# Reading a Nanobody Interface on a Response Regulator Receiver Domain

## The starting design and how it sits

The target was a response regulator receiver domain from *Tepidiphilus*, a bacterial signalling module.

Target sequence: MAKKVLVVDGDENIVIALDFLLRRAGYEVAVARDGEEALSLTDSFAPDLILLETVLPKMDGFELCRRLRQDPRHAGRKILFLTARGREIDRAKGLALGADGYLTKPFSTRELLEHMERLLAPGAA

The binder was a nanobody, a single antibody domain that reaches its target mainly through three loops, CDR1 to CDR3.

Starting binder sequence: QVQLVESGGGSVQAGGSLRLSCAASGVTFNIVRLGWFRQAPGKQREFVAAISLVDSGTYYADSVKGRFTITRDNAKNTMYLQMDSLKPEDTAVYYCNARRPNPLGLAENYWGQGTQVTVSS

Co-folded model of the target and the binder:
């Protein structure tokens, strides 16, 4: 079965580009443009992986990550931050909140897909 | 390499308390999160509690909020989980966990061997 990916980013151009890229790579994709929409879709779409921007309307990505990790229904879903916030302290903060990875914009298509494959591999830690 | 050793597990009646300890040793720089997970027989390992080493924030699974408290003693390089108002459903092997980034920005997790907690009704 195709892996399900939720893309969470307030930037319409990023969302359109990622939706296209990921569907061509064989993923089933849903899109949220703010943290509240993302939380609702995590429940209904049940993604295997969440690609998550930190800066979001309504509920930022750090808060979303924290909530997901505290909810046993969603605590095991993979979370990869995709964000322009590339300082070491920001990366450390994301992982400290329980994210599985942190990838700084700009990134290549290859780099993104390789990270996703590692996170979605059976037995990935 | 990070080495984690849990202690403090045991058997207790429902409503009782236990305090778990986790001693960390080895190469511990760049650890960003310390925490506790648990695994009951036949179930997946589940998150219990964590403390961020970035800002000292604490986080709890909804099932344990208000009953469990995570703390850290930097001087002793030790983390604790105070477990109060224990219920039979808290019965599990409890694992200490440490997390840090690898060079690609993906999380590396280190685990202890676990300590058994048994809560009888």
């Amino acid at each position: 079965m195709a892996k399900k990916v939720l893309v969470v980013d307030g930037d319409e151009n990023i969302v359109i580009a990622l939706d296209f890229l990921l569907r061509r790579a064989g993923y089933e994709v849903a899109v949220a443009r703010d943290g509240e929409e993302a939380l609702s879709l995590t429940d209904s779409f049940a993604p295997d992986l969440i690609l998550l921007e930190t800066v979001l309307p309504k509920m930022d990505g750090f808060e979303l990550c924290r909530r997901l990790r505290q909810d046993p229904r969603h605590a095991g879903r993979k979370i990869l931050f995709l964000t322009a916030r590339g300082r070491e302290i920001d990366r450390a903060k994301g992982l400290a909140l329980g994210a599985d990875g942190y990838l700084t914009k700009p990134f290549s298509t290859r780099e993104l897909l390789e990270h996703m494959e590692r996170l979605l591999a059976p037995g990935a830690a | 390499q990070v080495q984690l050793v849990e202690s403090g597990g045991g058997s207790v009646q429902a409503g009782g308390s236990l305090r778990l300890s986790c001693a960390a040793s080895g190469v511990t720089f760049n650890i960003v999160r310390l925490g506790w997970f648990r695994q009951a027989p036949g179930k997946q390992r589940e998150f219990v509690a964590a403390i961020s080493l970035v800002d000292s924030g604490t986080y709890y699974a909804d099932s344990v909020k208000g009953r469990f408290t995570i703390t850290r003693d930097n001087a002793k390089n030790t983390m604790y989980l105070q477990m109060d108002s224990l219920k039979p459903e808290d019965t599990a092997v409890y694992y200490c966990n440490a997390r840090r980034p690898n060079p690609l920005g993906l999380a590396e997790n280190y685990w202890g061997q676990g300590t058994q907690v048994t809560v009888s009704s």

Residues are numbered sequentially along each chain. Every structure and every verdict on binding below was computed, not measured in a laboratory.

In the starting model, the binder sat against a target surface built from the helix around Ala92 to Leu97, the loop from Gly98 to Asp100, the strand at Gly101 and Tyr102, and the helix carrying His115, Arg118 and Leu119. From CDR1, Val32 rested on Ala92, Leu95 and Ala96, while the Arg33 side chain hydrogen-bonded to the backbone of Ala96 and Leu97. From CDR2, Val54 touched Ala92, and Tyr59 lay on Arg66 and Leu97. CDR3 did the most: Arg99 met Gly98 and Ala99, Pro101 met Leu95, Leu106 covered His115, Arg118 and Leu119, and the backbones of Gly105 and Ala107 paired with those of Tyr102 and Asp100.

Each variant below was built on the running best, which at first was this design.

## R33N

What the R33N variant was predicted to do to binding, relative to the running best, was reduce it greatly. Arg33, in CDR1, had hydrogen-bonded to the backbone of target Ala96 and Leu97 and packed on Ala96 and Gly98. With asparagine, the model settled on no reliable placement. A likely reason is that asparagine is too short to replace arginine's reach. Arg33 stayed.

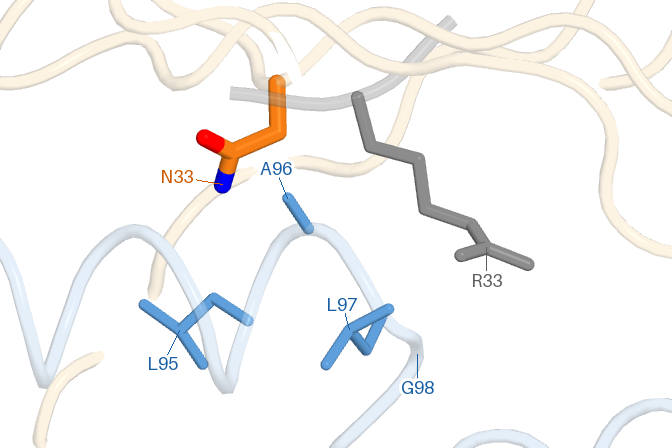
R33N in close-up, with the old side chain gray, the new one orange, and target residues Leu95, Ala96, Leu97 and Gly98 blue. Each close-up shows one of several predicted models, with close polar atoms joined by dashes; the text follows the consensus of the predictions, so the two can differ.

## Y59E

Y59E appeared, in the prediction, to impair binding to the target. Tyr59, in CDR2, had packed on target Arg66 and Leu97. Glu59 gained a salt bridge to Arg66 and a hydrogen bond to Gln70, but lost Leu97, and binder Arg33 lost its hydrogen bond to the Leu97 backbone. The new charge pairing probably did not repay the lost nonpolar contact. Tyr59 stayed.

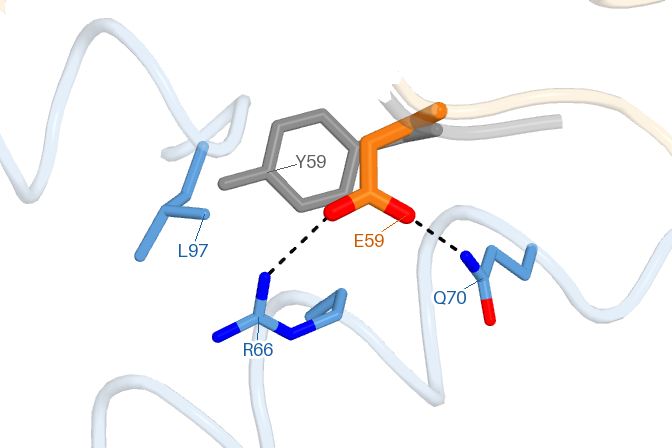
Y59E beside target residues Arg66, Gln70 and Leu97.

## V32I, P101V and A107V

If the binder underwent V32I, P101V and A107V together, its complex with the target was predicted to form far less readily. Val32 had packed on Ala92, Leu95 and Ala96, Pro101 on Leu95, and Ala107 on Asp100, where it also paired backbone to backbone. The variant's pose was too uncertain to read. All three replacements were nonpolar, so polarity does not explain the drop, and no one substitution can be singled out. The running best was unchanged.

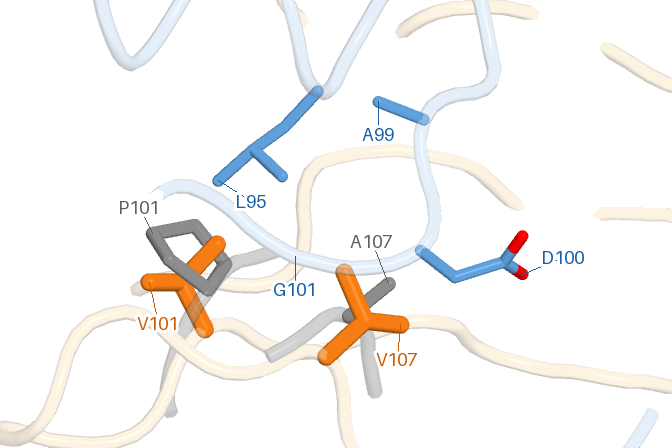
A107V and P101V near target residues Leu95, Ala99, Asp100 and Gly101.

## L106F

The predicted affinity conferred by L106F trailed that of the running best. Leu106, in CDR3, had covered target His115, Arg118 and Leu119, and Phe106 touched the same three residues. The contacts therefore do not explain the loss; perhaps the bulkier aromatic ring fitted less comfortably. Leu106 was retained.

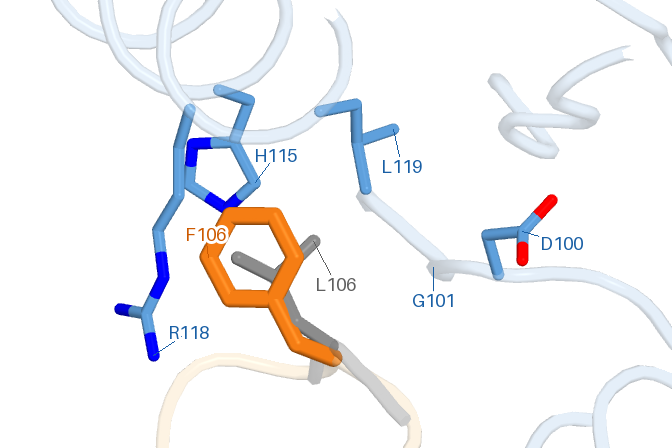
L106F with target residues Asp100, Gly101, His115, Arg118 and Leu119.

## S52N

If S52N were made, binding of this binder to the target would probably be compromised, according to the prediction. Ser52, in CDR2, had only grazed target Ala96. Asn52 packed on it, and binder Arg99 gained a hydrogen bond to the Gly98 backbone, yet Tyr59 lost Leu97. One plausible reading is that a larger polar group beside a small nonpolar alanine disturbed its neighbours more than it helped. Ser52 stayed.

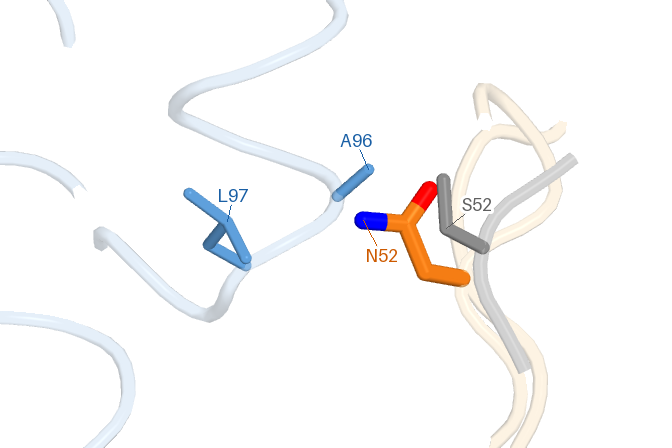
S52N beside target residues Ala96 and Leu97.

## V32E, S52D and P101G

As a variant of the running best, the combination of V32E, S52D and P101G was predicted to be a much weaker binder of the target. Val32 and Pro101 had both rested on nonpolar target residues, with Ser52 at the edge of Ala96. No dependable pose emerged. Two added acids facing a largely nonpolar patch are a reasonable suspect, but the three effects cannot be separated. None was carried forward.

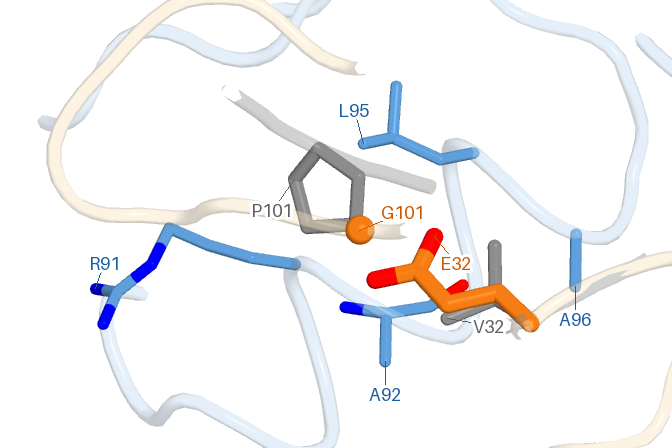
V32E and P101G laid onto the earlier design's pose, with target residues Arg91, Ala92, Leu95 and Ala96.

## V32Y

What the V32Y variant was predicted to do to binding, relative to the running best, was reduce it by a wide margin. Here position 32 was tested alone. Valine had sat on target Ala92, Leu95 and Ala96; tyrosine left the model without a trustworthy arrangement. Its much larger side chain was probably too big for the space valine had filled. Val32 stayed.

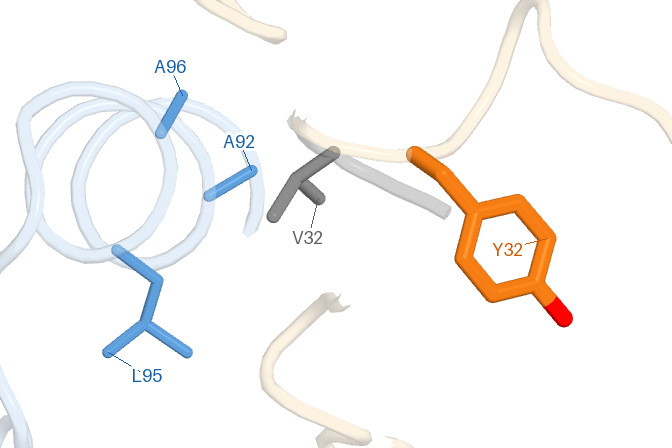
V32Y laid onto the earlier design's pose, with target residues Ala92, Leu95 and Ala96.

## R99L

R99L appeared, in the prediction, to impair binding to the target severely. Arg99, in CDR3, had packed on target Gly98, and its side chain had hydrogen-bonded to the Ala99 backbone. Leucine cannot form that hydrogen bond, which may be why the modelled complex lost its definition. Arg99 stayed.

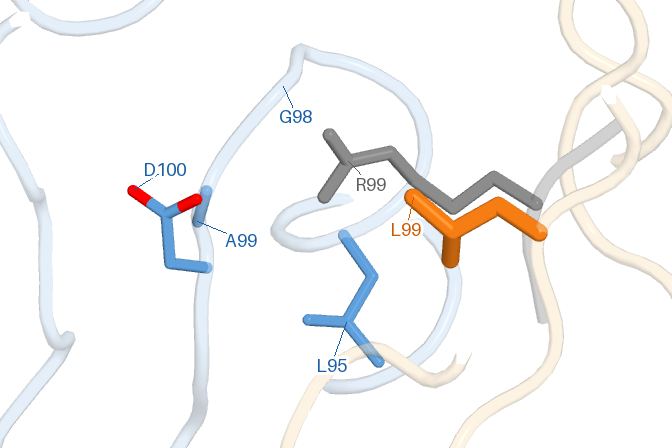
R99L near target residues Leu95, Gly98, Ala99 and Asp100.

## G105A

If the binder underwent G105A, its complex with the target was predicted to form far less readily. Gly105, in CDR3, had paired backbone to backbone with target Tyr102. Alanine adds only a methyl group, yet the model could no longer place the binder with confidence. The contacts offer no clear reason. Gly105 remained.

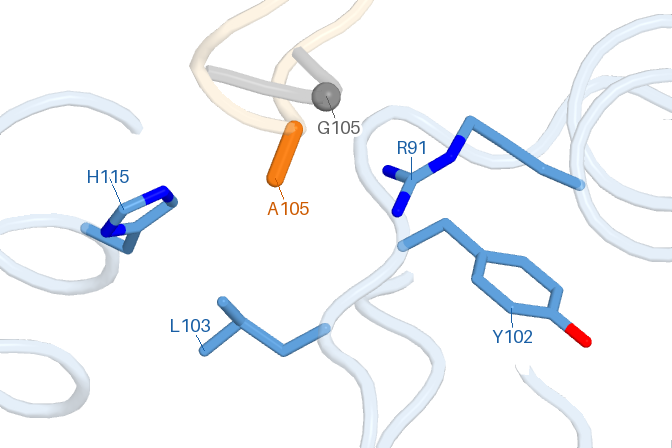
G105A near target residues Arg91, Tyr102, Leu103 and His115.

## L104E, L106A and A107V

The predicted affinity conferred by L104E, L106A and A107V together trailed far behind that of the running best. Leu104 had made a backbone hydrogen bond to target His115, Leu106 had covered His115, Arg118 and Leu119, and Ala107 had met Asp100. The variant had no pose worth interpreting. Trimming Leu106 to alanine would remove nonpolar surface, a possible contributor, but the blame cannot be divided. The running best stood.

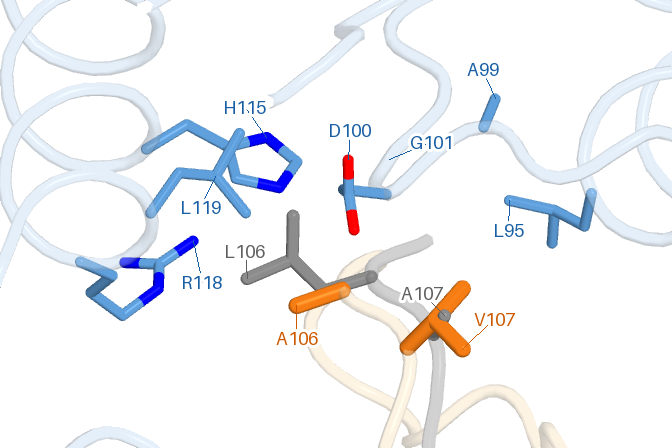
L106A and A107V with target residues Leu95, Ala99, Asp100, Gly101, His115, Arg118 and Leu119.

## V32A, R99Y and G105E

If V32A, R99Y and G105E were made, binding of this binder to the target would probably be badly compromised, by the model's reckoning. The substitutions touched three established contacts: Val32 on the Ala92 to Ala96 stretch, Arg99 at Gly98 and Ala99, and Gly105 beside Tyr102. The resulting placement was unreliable. Tyrosine lacks arginine's charge and alanine lacks valine's bulk, but the individual shares remain unknown. All three were dropped.

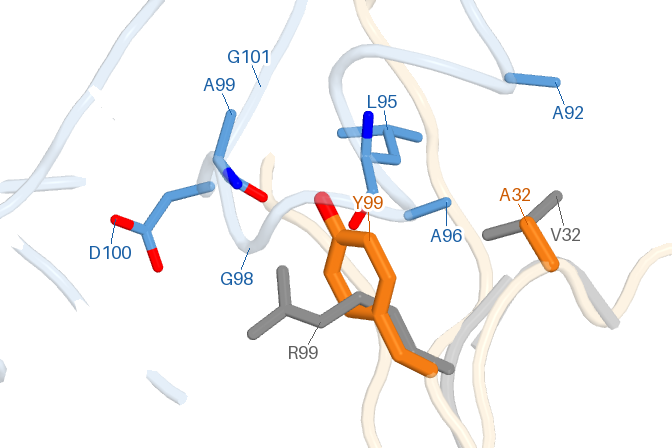
R99Y and V32A laid onto the earlier design's pose, with target residues Ala92, Leu95, Ala96, Gly98, Ala99, Asp100 and Gly101.

## G105Y

As a variant of the running best, G105Y was predicted to be a stronger binder of the target. Tyr105 kept the backbone pairing with target Tyr102 and added a broad set of contacts: packing on Glu88, Arg91, Ala92, Leu95 and Tyr102, and side-chain hydrogen bonds to Glu88 and the Ala92 backbone. Tyrosine's mix of aromatic surface and a polar hydroxyl probably suited this mixed patch. Tyr105 was carried forward.

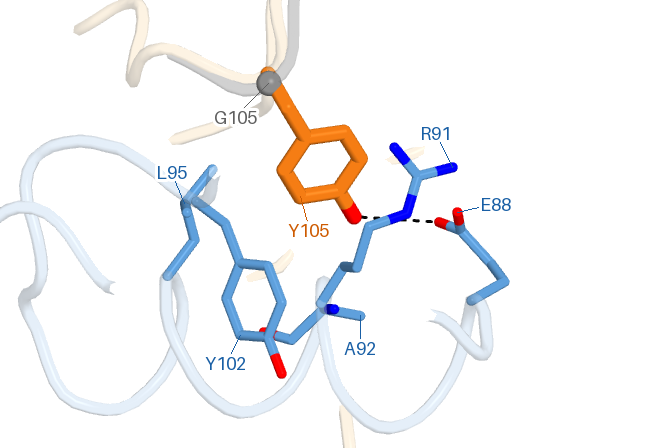
G105Y among target residues Glu88, Arg91, Ala92, Leu95 and Tyr102.

## V54I

What the V54I variant was predicted to do to binding, relative to the running best, was essentially nothing. Val54, in CDR2, packed on target Ala92 and Ala96; Ile54 kept both and added Ile89. The extra nonpolar contact was evidently too small to shift the prediction. Val54 stayed for now.

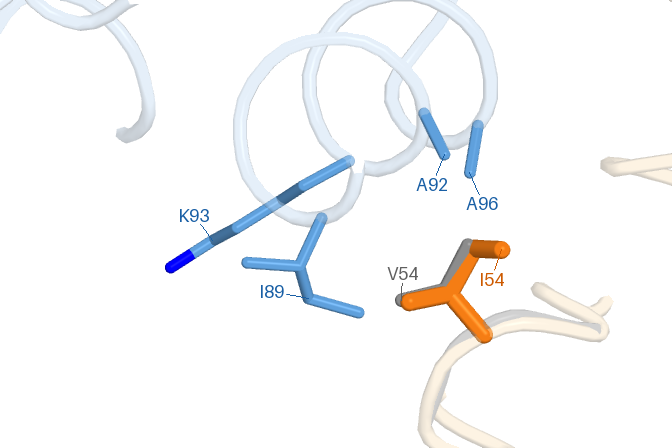
V54I beside target residues Ile89, Ala92, Lys93 and Ala96.

## Y59E, with Tyr105 in place

Y59E again appeared, in the prediction, to impair binding to the target. The pattern matched the earlier test: a salt bridge to Arg66 and a hydrogen bond to Gln70 came in, while contact with Leu97 and Arg33's hydrogen bond to the Leu97 backbone went out. Charge again seemed a poor exchange for nonpolar contact. Tyr59 stayed.

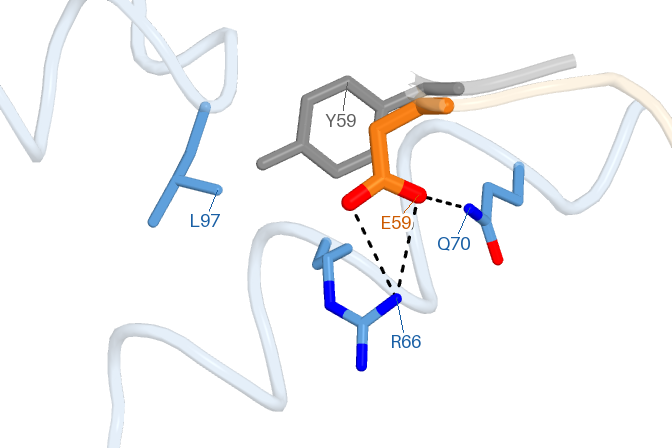
Y59E on the Tyr105 design, with target residues Arg66, Gln70 and Leu97.

## N102G

If the binder underwent N102G, its complex with the target was predicted to form more readily. Asn102, in CDR3, had merely brushed target Arg118, and Gly102 made no steady contact at all. The gains lay nearby: binder Arg99 now packed on Leu95, and Leu104 on Glu114. Glycine's small size and flexibility may have let its neighbours settle closer. Gly102 joined the running best.

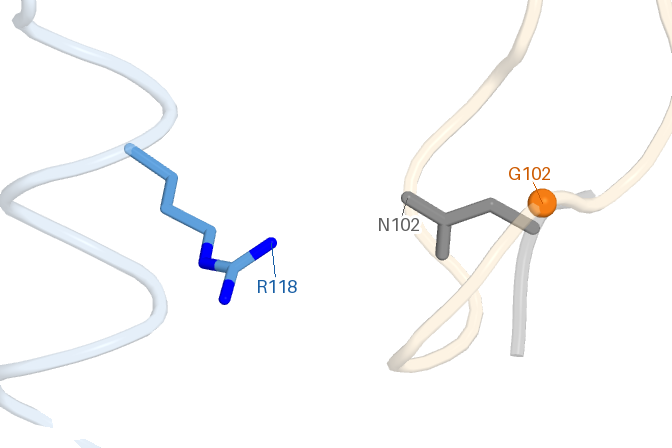
N102G near target residue Arg118.

## V54I, S56G and Y59M

The predicted affinity conferred by V54I, S56G and Y59M together exceeded that of the running best. Met59 touched target Arg66, Arg69, Gln70 and Leu97, where Tyr59 had met only Arg66 and Leu97. Ile54 packed on Ile89 and Ala92, and residue 56 made no steady contact before or after. The backbones of Thr58 and Tyr60 gained hydrogen bonds to Arg66 and Gln70, though Arg33 lost its bond to Leu97. Methionine's long, flexible, nonpolar side chain may have helped, but the gain belongs to the set. All three were carried forward.

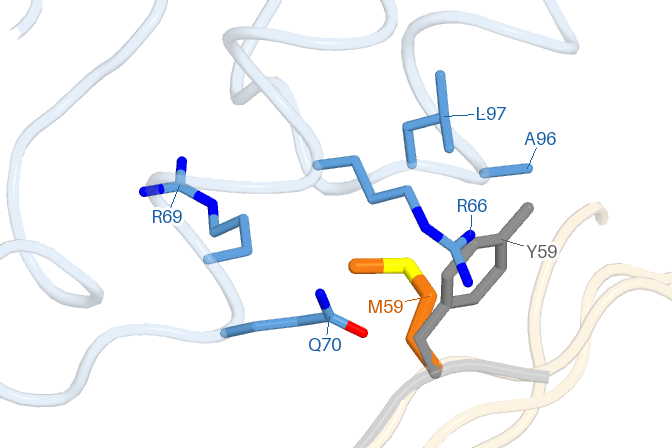
Y59M among target residues Arg66, Arg69, Gln70, Ala96 and Leu97.

## V32L

If V32L were made, binding of this binder to the target would probably be compromised, the prediction indicated. Leu32 kept target Ala92 and Leu95 but lost Ala96. Nearby, Ile54 lost Ile89 and Pro101 lost Leu95. Leucine is just as nonpolar, so its different size and shape probably mattered. Val32 stayed.

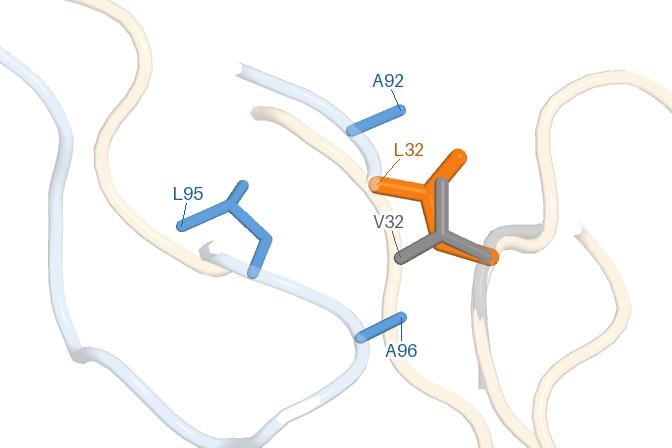
V32L beside target residues Ala92, Leu95 and Ala96.

## P101L, L104I and Y105R

As a variant of the running best, the combination of P101L, L104I and Y105R was predicted to be a much weaker binder of the target. Pro101 had packed on Leu95, Leu104 on Glu114, His115 and Arg118, and Tyr105 on the patch from Glu88 to Tyr102. No credible pose replaced them. Arg105 would bring positive charge towards target Arg91, a possible cost, but the substitutions were not separated. None was kept.

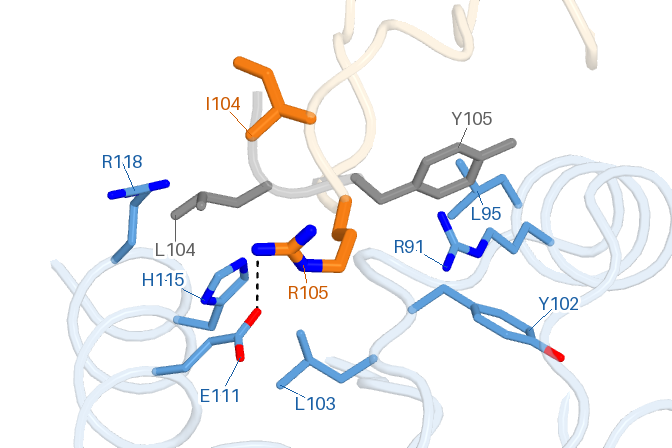
Y105R and L104I with target residues Arg91, Leu95, Tyr102, Leu103, Glu111, His115 and Arg118.

## The final design

The best design overall carried V54I, S56G, Y59M, N102G and G105Y, and was predicted to bind far better than the starting one.

Final binder sequence: QVQLVESGGGSVQAGGSLRLSCAASGVTFNIVRLGWFRQAPGKQREFVAAISLIDGGTMYADSVKGRFTITRDNAKNTMYLQMDSLKPEDTAVYYCNARRPGPLYLAENYWGQGTQVTVSS

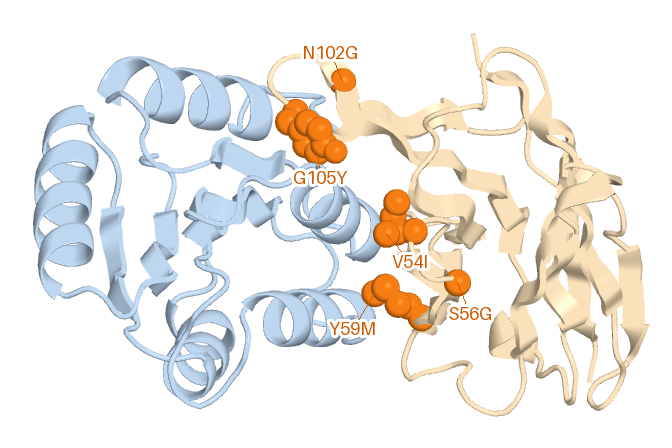
The whole final complex, with the target pale blue, the binder pale orange, and side chains that differ from the start shown as orange spheres.

## What this target wants from a binder

The predictions favor a compact nonpolar residue at position 32, against Ala92, Leu95 and Ala96. Valine outperformed tyrosine and leucine in single tests, and no combination that replaced it did well. They also favor arginine at 33 and 99, beside the helix end and the loop after it; asparagine at 33 and leucine at 99 were each very costly.

Position 105 favors tyrosine, which can both pack and hydrogen-bond around Glu88 to Tyr102. Alanine there fared badly alone, as did glutamate and arginine within combinations. Leucine suits 106, over His115, Arg118 and Leu119. Glycine suits 102, where a side chain earned little.

At 59, a long nonpolar side chain looks promising across Arg66 to Gln70 and Leu97, though methionine was tested only alongside other changes. Glutamate lost there twice, despite its salt bridge. Position 54 tolerates valine or isoleucine, and serine is the safer choice at 52. Pro101, Leu104 and Ala107 are best left alone, with less certainty, since they were changed only in groups.

Above all, the predictions advise against trading nonpolar contact for charge on this surface, and against assuming that a new contact means a better binder.